A nanobody against a putative pterin-4-alpha-carbinolamine dehydratase

A loop tryptophan, set between a helix and a strand, marked the site on the target, a putative pterin-4-alpha-carbinolamine dehydratase from Flavobacteriales. The binder was a nanobody of 122 residues. Every structure and outcome here was computed rather than measured.

Target sequence: MRKKLDDSQIIESLSRLTLDWVLEDGFLKKSFKFKNFDNAIKFIKKVSVKCEEINHHPKWTNIYNTIDIELNTHDINGISELDFKLSEYMNITYNEVESD

Starting nanobody: QLQLVESGGGLVQAGGSLRLSCTASGFGNILGWFRQGPGKEREFVASIYKSVPETYYADSVKGRFTISRDNAKNTLYLQMNSLKSEDTAVYYCATSKNLITRVRELETFDYWGKGTRVTVSS

Here is the predicted structure of the unmutated complex.
Amino acid sequence: MRKKLDDSQIIESLSRLTLDWVLEDGFLKKSFKFKNFDNAIKFIKKVSVKCEEINHHPKWTNIYNTIDIELNTHDINGISELDFKLSEYMNITYNEVESD
Amino acid sequence: QLQLVESGGGLVQAGGSLRLSCTASGFGNILGWFRQGPGKEREFVASIYKSVPETYYADSVKGRFTISRDNAKNTLYLQMNSLKSEDTAVYYCATSKNLITRVRELETFDYWGKGTRVTVSS
């Protein structure tokens, strides 16, 4: 069963992320900006594989080279370790896509 | 609509003390004090999370200034001791809706008061 994190746990988890995220209005959020559209799509394709693997999916919006991400764990009405697992995977994926 | 109102500024002699207050209709997740001295950019002074007791200070004020909050009264405080002429500035209360670890940076803060002037005479 996924456990809802308290603010102390969220602050600690935020500090461990390799790129900064914020908690706003109950959602873990980040905006990624890519060099071009191809890289944004590459990011979506790679991240979507991970989403299916852990059965956890973001609310995300892509406009050209920008992807806005919102994460939460709906069934606990809060933030769980799965949200942070996916956010860090996104950070890693972004760095890989943008370094080529 | 978030409104922040600072008070407690004034003229004080070097070595003296002053207590600033900031009242709000509601604070976000991070509460902070910034200041802008004559001819300078606005700079970080201190910040505190709303929900946990962690505090942060600029090196220039550490040990002399104390940030605190009273969540029941929607009030943020800055106790300023051992004041120096370099502390002369307009002091701004600020808050962020976001819970984030970058608690010292101007861009983290979404809402700002109009400021209260502190003048430290030698």

Residues are numbered sequentially along each chain, not by an antibody scheme. Each variant carried one swap in the binder and was compared with the reference, the best design so far, which at first was the starting nanobody.

1. L99D replaced the binder's Leu99, whose contacts were unknown because the starting nanobody could not be placed reliably on the target. The predicted effect was unfavorable. The variant's placement was also uncertain, so no contact explained the cost of trading a hydrophobic side chain for an acid.

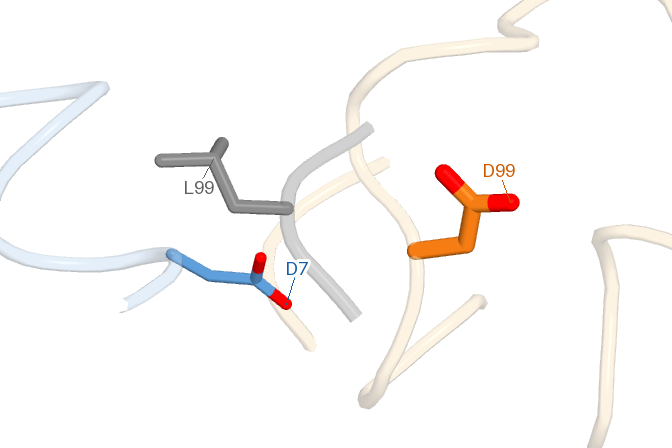
L99D near target Asp7, with the old binder laid onto the new pose, the old side chain gray, the new one orange and the target's residues blue. In every panel, a dashed line is a polar contact in that particular model; a bond that most other predictions lack is treated as absent in the text.

2. V52W put a bulky tryptophan in place of Val52, whose partners were likewise unknown. Binding was expected to be weaker than the reference's. No trustworthy pose emerged, leaving the cause open.

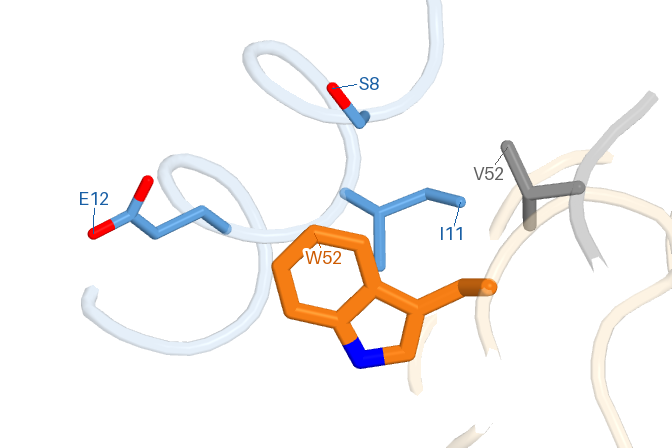
V52W with target Ser8, Ile11 and Glu12.

3. Y49N exchanged the ring of Tyr49, also without assigned contacts, for a small amide. The swap was predicted to weaken binding. The complex remained too uncertain to show why.

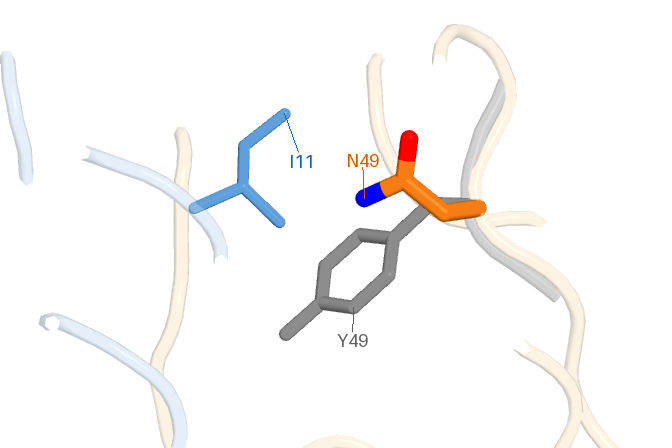
Y49N near target Ile11, with the old binder laid onto the new pose.

4. N29Y introduced an aromatic ring at Asn29, which had no known partner. This variant was predicted to bind more strongly and became the reference. The nanobody could now be placed, although Tyr29 only grazed target Asp7 and Leu23. Such light contact hardly explained the gain, and the ring may instead have helped to settle its own loop.

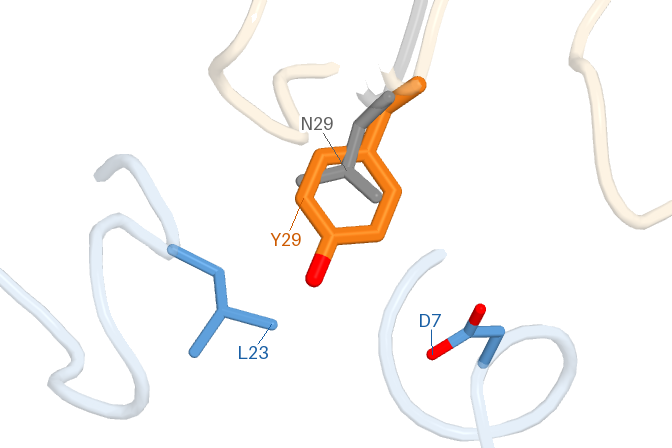
N29Y with target Asp7 and Leu23.

5. N98R lengthened Asn98, which rested against Glu24 on the target's strand. The computed effect was highly favorable, and the swap was carried forward with N29Y. Arg98 lay against the same glutamate. No salt bridge was modelled, but a long, positively charged side chain plausibly suited this acidic neighbor.

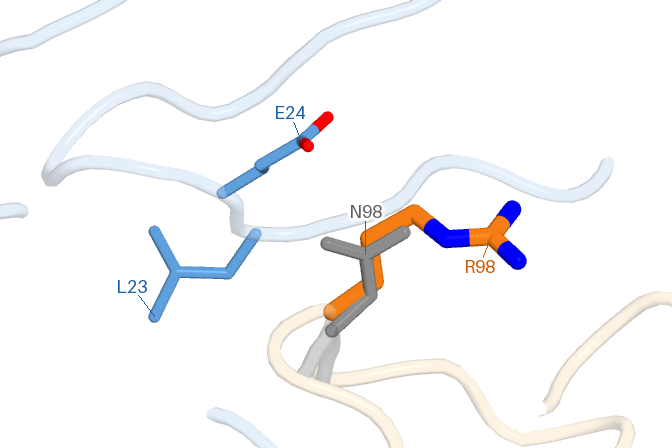
N98R with target Leu23 and Glu24.

6. R98T put a short, neutral threonine where Arg98 met target Glu24. Binding was expected to be far weaker than the reference's. Thr98 touched target Val22 instead, which suggested that a nearby hydrophobic contact could not make up for the lost reach and charge.

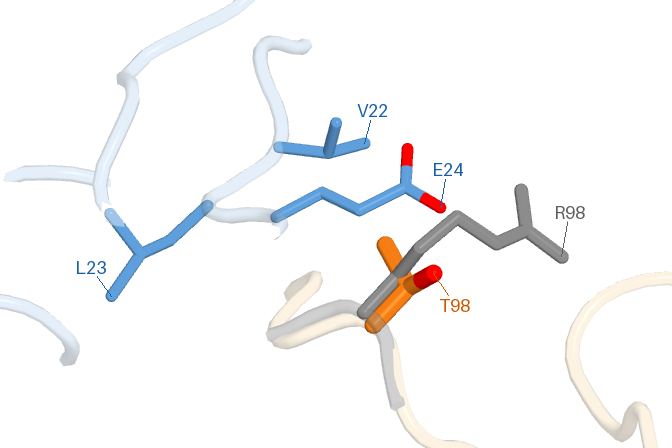
R98T with target Val22, Leu23 and Glu24.

7. Y49R replaced Tyr49, which in the reference leaned on Ile11 of the target's helix. The swap weakened predicted binding. Arg49 still reached Ile11, but a flexible, charged chain probably covered that hydrophobic residue less well than a flat ring. A preference for the ring would also fit the earlier result with asparagine.

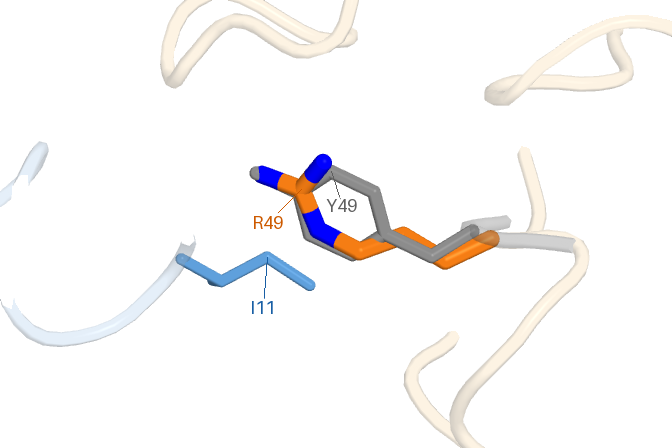
Y49R with target Ile11.

8. R102W substituted tryptophan for Arg102, which formed a salt bridge with Asp20 in the target's loop. The variant was predicted to bind much less strongly. Trp102 stayed in contact with Asp20 but offered the carboxylate no opposite charge, the likely source of the loss.

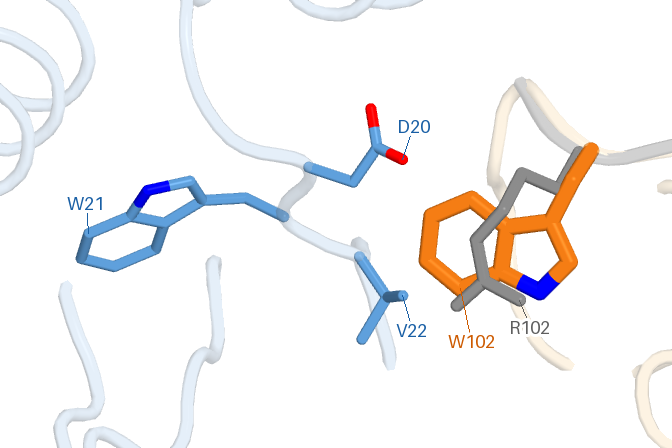
R102W with target Asp20, Trp21 and Val22.

9. R102Y changed the same arginine, the ionic partner of target Asp20, to tyrosine. The modelled effect was unfavorable. Tyr102 sat against Asp20 and hydrogen-bonded to it. That bond may explain why tyrosine cost less than tryptophan, yet a neutral hydroxyl apparently could not replace a pair of charges.

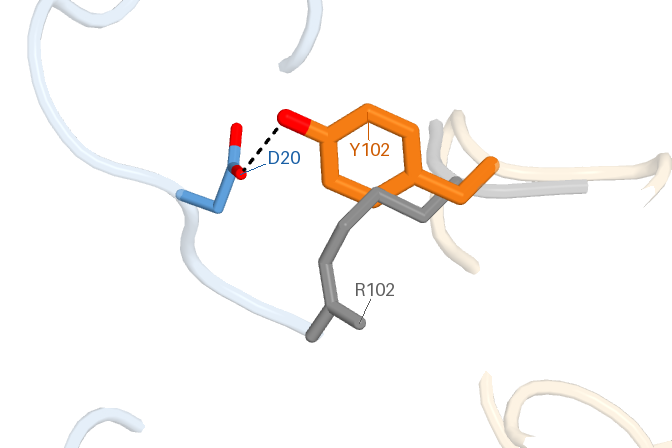
R102Y with target Asp20.

10. T101S removed a methyl group from Thr101, which lay against Leu14 and Ser15 of the target's helix. Expected binding fell below the reference's. Ser101 kept only the contact with Ser15, while the binder's Leu99 traded target Ile10 for Leu14. The methyl probably filled a small space beside Leu14, and its removal seemed to disturb the neighboring packing.

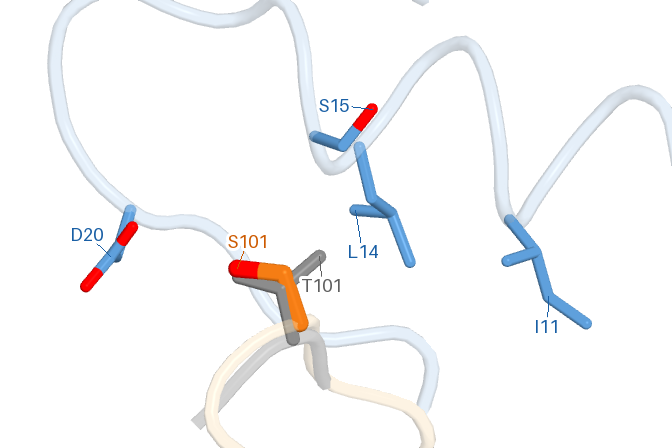
T101S with target Ile11, Leu14, Ser15 and Asp20.

11. L99F enlarged Leu99, which nestled among target Ile10, Ile11 and Leu23 and shared a backbone-to-backbone hydrogen bond with Leu23. The swap was predicted to weaken binding greatly. Phe99 kept all these interactions and also reached target Asp7, as did the binder's Val52. The contacts alone did not explain the loss, though the rigid ring may have been too bulky for a space that suited leucine.

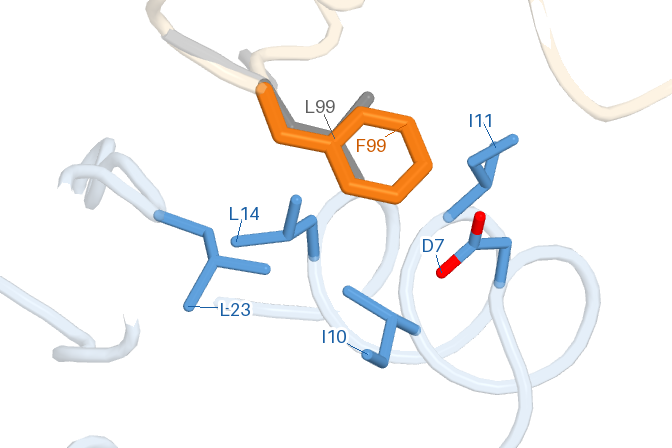
L99F with target Asp7, Ile10, Ile11, Leu14 and Leu23.

12. L99P put proline in place of the same leucine, with its hydrophobic contacts and its backbone bond to target Leu23. The variant was computed to bind far less strongly. It could no longer be positioned with confidence. Proline lacks an amide hydrogen and restricts the backbone, so it may have disrupted the pairing with the target's strand as well as removing leucine's reach.

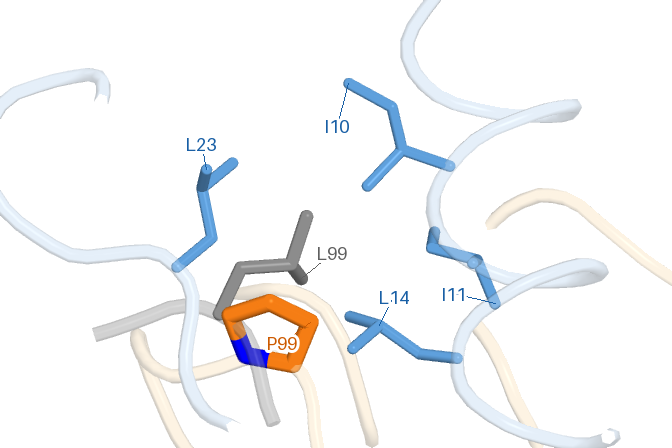
L99P with target Ile10, Ile11, Leu14 and Leu23.

13. I100Q made a polar residue of Ile100, which touched Val22 on the target's strand. The predicted effect was favorable, and the swap joined N29Y and N98R in the reference. Gln100 also touched Val22, so the contacts gave no clear reason. Possibly its methylene groups preserved the packing while its amide was more comfortable in water.

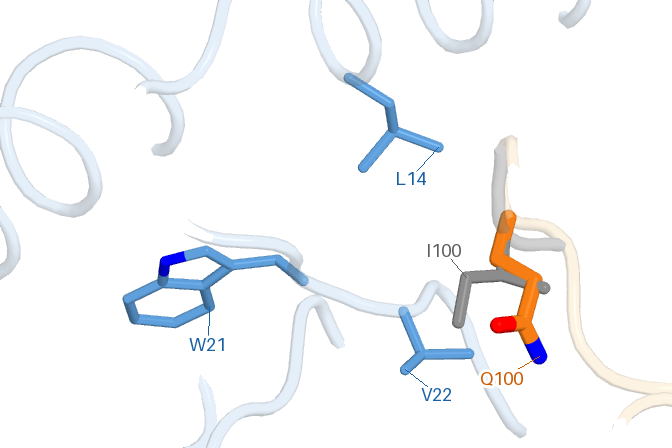
I100Q with target Leu14, Trp21 and Val22.

14. S51K placed a lysine at Ser51, which sat against Asp7 of the target's helix and hydrogen-bonded to it. Binding was expected to be weaker than the reference's. Lys51 still met Asp7 but formed neither a hydrogen bond nor a salt bridge. Elsewhere, the binder's Tyr29 and Val52 gained contacts with target Leu23 and Asp7, respectively, which apparently did not repay the lost bond.

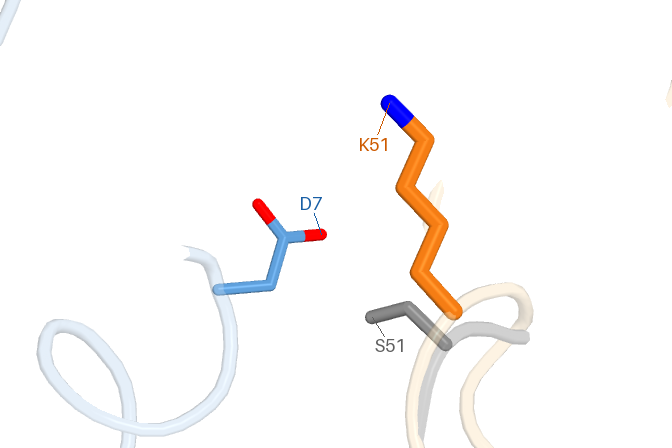
S51K with target Asp7.

15. R98K exchanged Arg98, beside target Glu24, for another long, basic residue. The swap left predicted binding about as it was, and the reference kept arginine. Lys98 touched both Glu24 and Val22 of the target. The tie suggested that charge and reach mattered more here than arginine's particular head group.

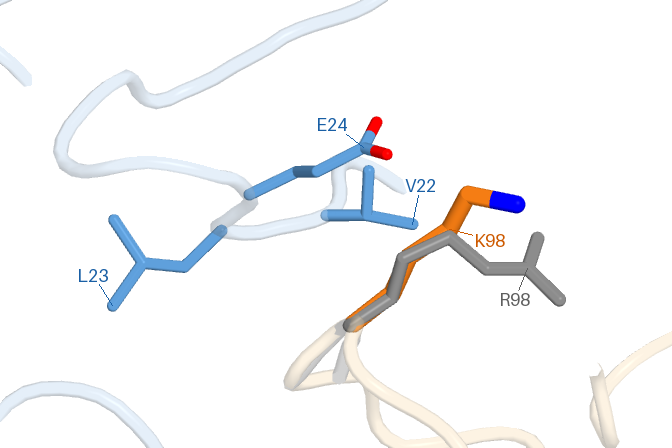
R98K with target Val22, Leu23 and Glu24.

16. S51L replaced Ser51, the hydrogen-bond partner of target Asp7, with leucine. The variant was predicted to bind less strongly. Leu51 touched Asp7 without bonding to it, and the binder's Leu99 lost target Ile10 while gaining Leu14. As with lysine, the likely problem was a larger side chain displacing a well-placed hydroxyl.

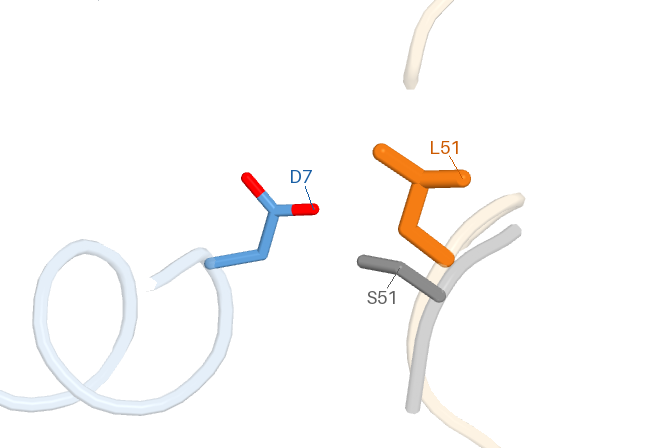
S51L with target Asp7.

17. T101N introduced an amide at Thr101, which rested on target Leu14 and Ser15. The computed effect was unfavorable. Asn101 only brushed those two residues. Together with the serine result, this suggested that threonine's compact, branched shape fitted this part of the helix.

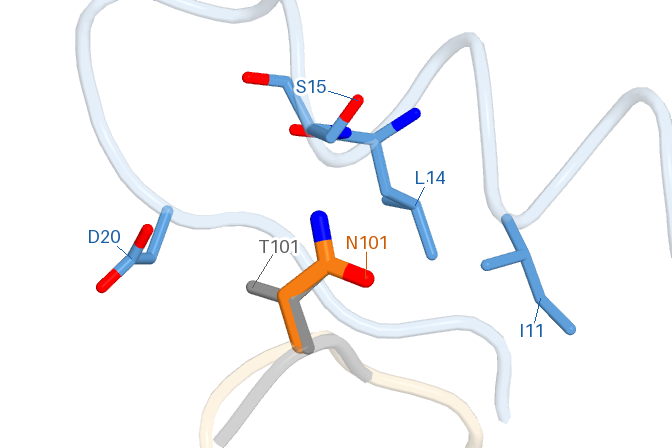
T101N with target Ile11, Leu14, Ser15 and Asp20.

18. R98H put histidine where Arg98 lay against target Glu24. Binding was expected to be much weaker than the reference's. His98 touched target Val22 and Glu24 and even hydrogen-bonded to the glutamate. Histidine is shorter than arginine and mostly uncharged at neutral pH, so, like asparagine and threonine, it probably lacked what both arginine and lysine supplied.

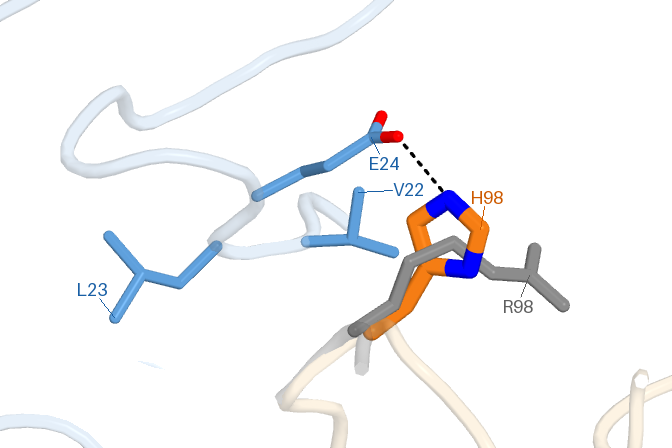
R98H with target Val22, Leu23 and Glu24.

The best design overall was variant 13, which carried N29Y, N98R and I100Q. Its predicted binding was far better than the starting nanobody's, and its interface was modelled with confidence.

Final nanobody: QLQLVESGGGLVQAGGSLRLSCTASGFGYILGWFRQGPGKEREFVASIYKSVPETYYADSVKGRFTISRDNAKNTLYLQMNSLKSEDTAVYYCATSKRLQTRVRELETFDYWGKGTRVTVSS

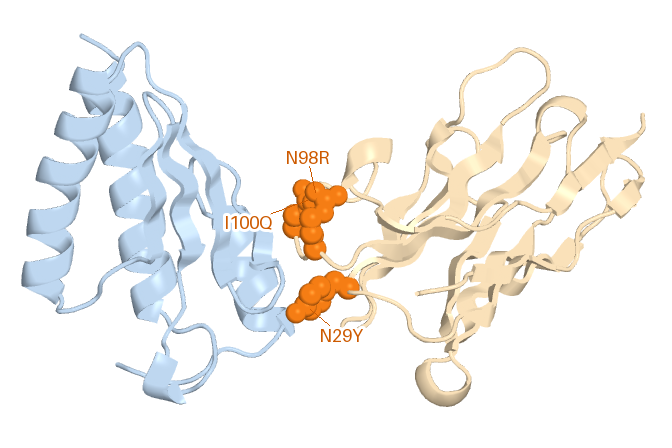
The whole final complex, with the target pale blue, the binder pale orange and the side chains that differ from the start shown as orange spheres.

The predictions favored a binder whose residues 98 to 102 formed a hydrophobic center flanked by positive charges. Leu99 supplied that center, fitting among target Ile10, Ile11 and Leu23 and bonding to the backbone of Leu23. On one side, position 98 did best with arginine or lysine beside target Glu24. On the other, position 102 did best with arginine paired to target Asp20. Between them, glutamine was preferred to isoleucine at 100, against target Val22, and threonine was preferred at 101, against target Leu14 and Ser15.

Further along the target's helix, the models favored the binder's Tyr49 ring on Ile11, its small Ser51 bonded to Asp7, and its compact Val52 against Ser8 and Ile11. Tyrosine was also favored at binder position 29, despite little direct contact.

The predictions argued against neutral replacements at 98 and 102, larger side chains at 51 and 52, losing the ring at 49 or the methyl branch at 101, and an acid, an aromatic ring or proline at 99. Extra contacts alone did not mean stronger predicted binding, which seemed to depend more on matching each side chain's size and charge to its neighbors on the target.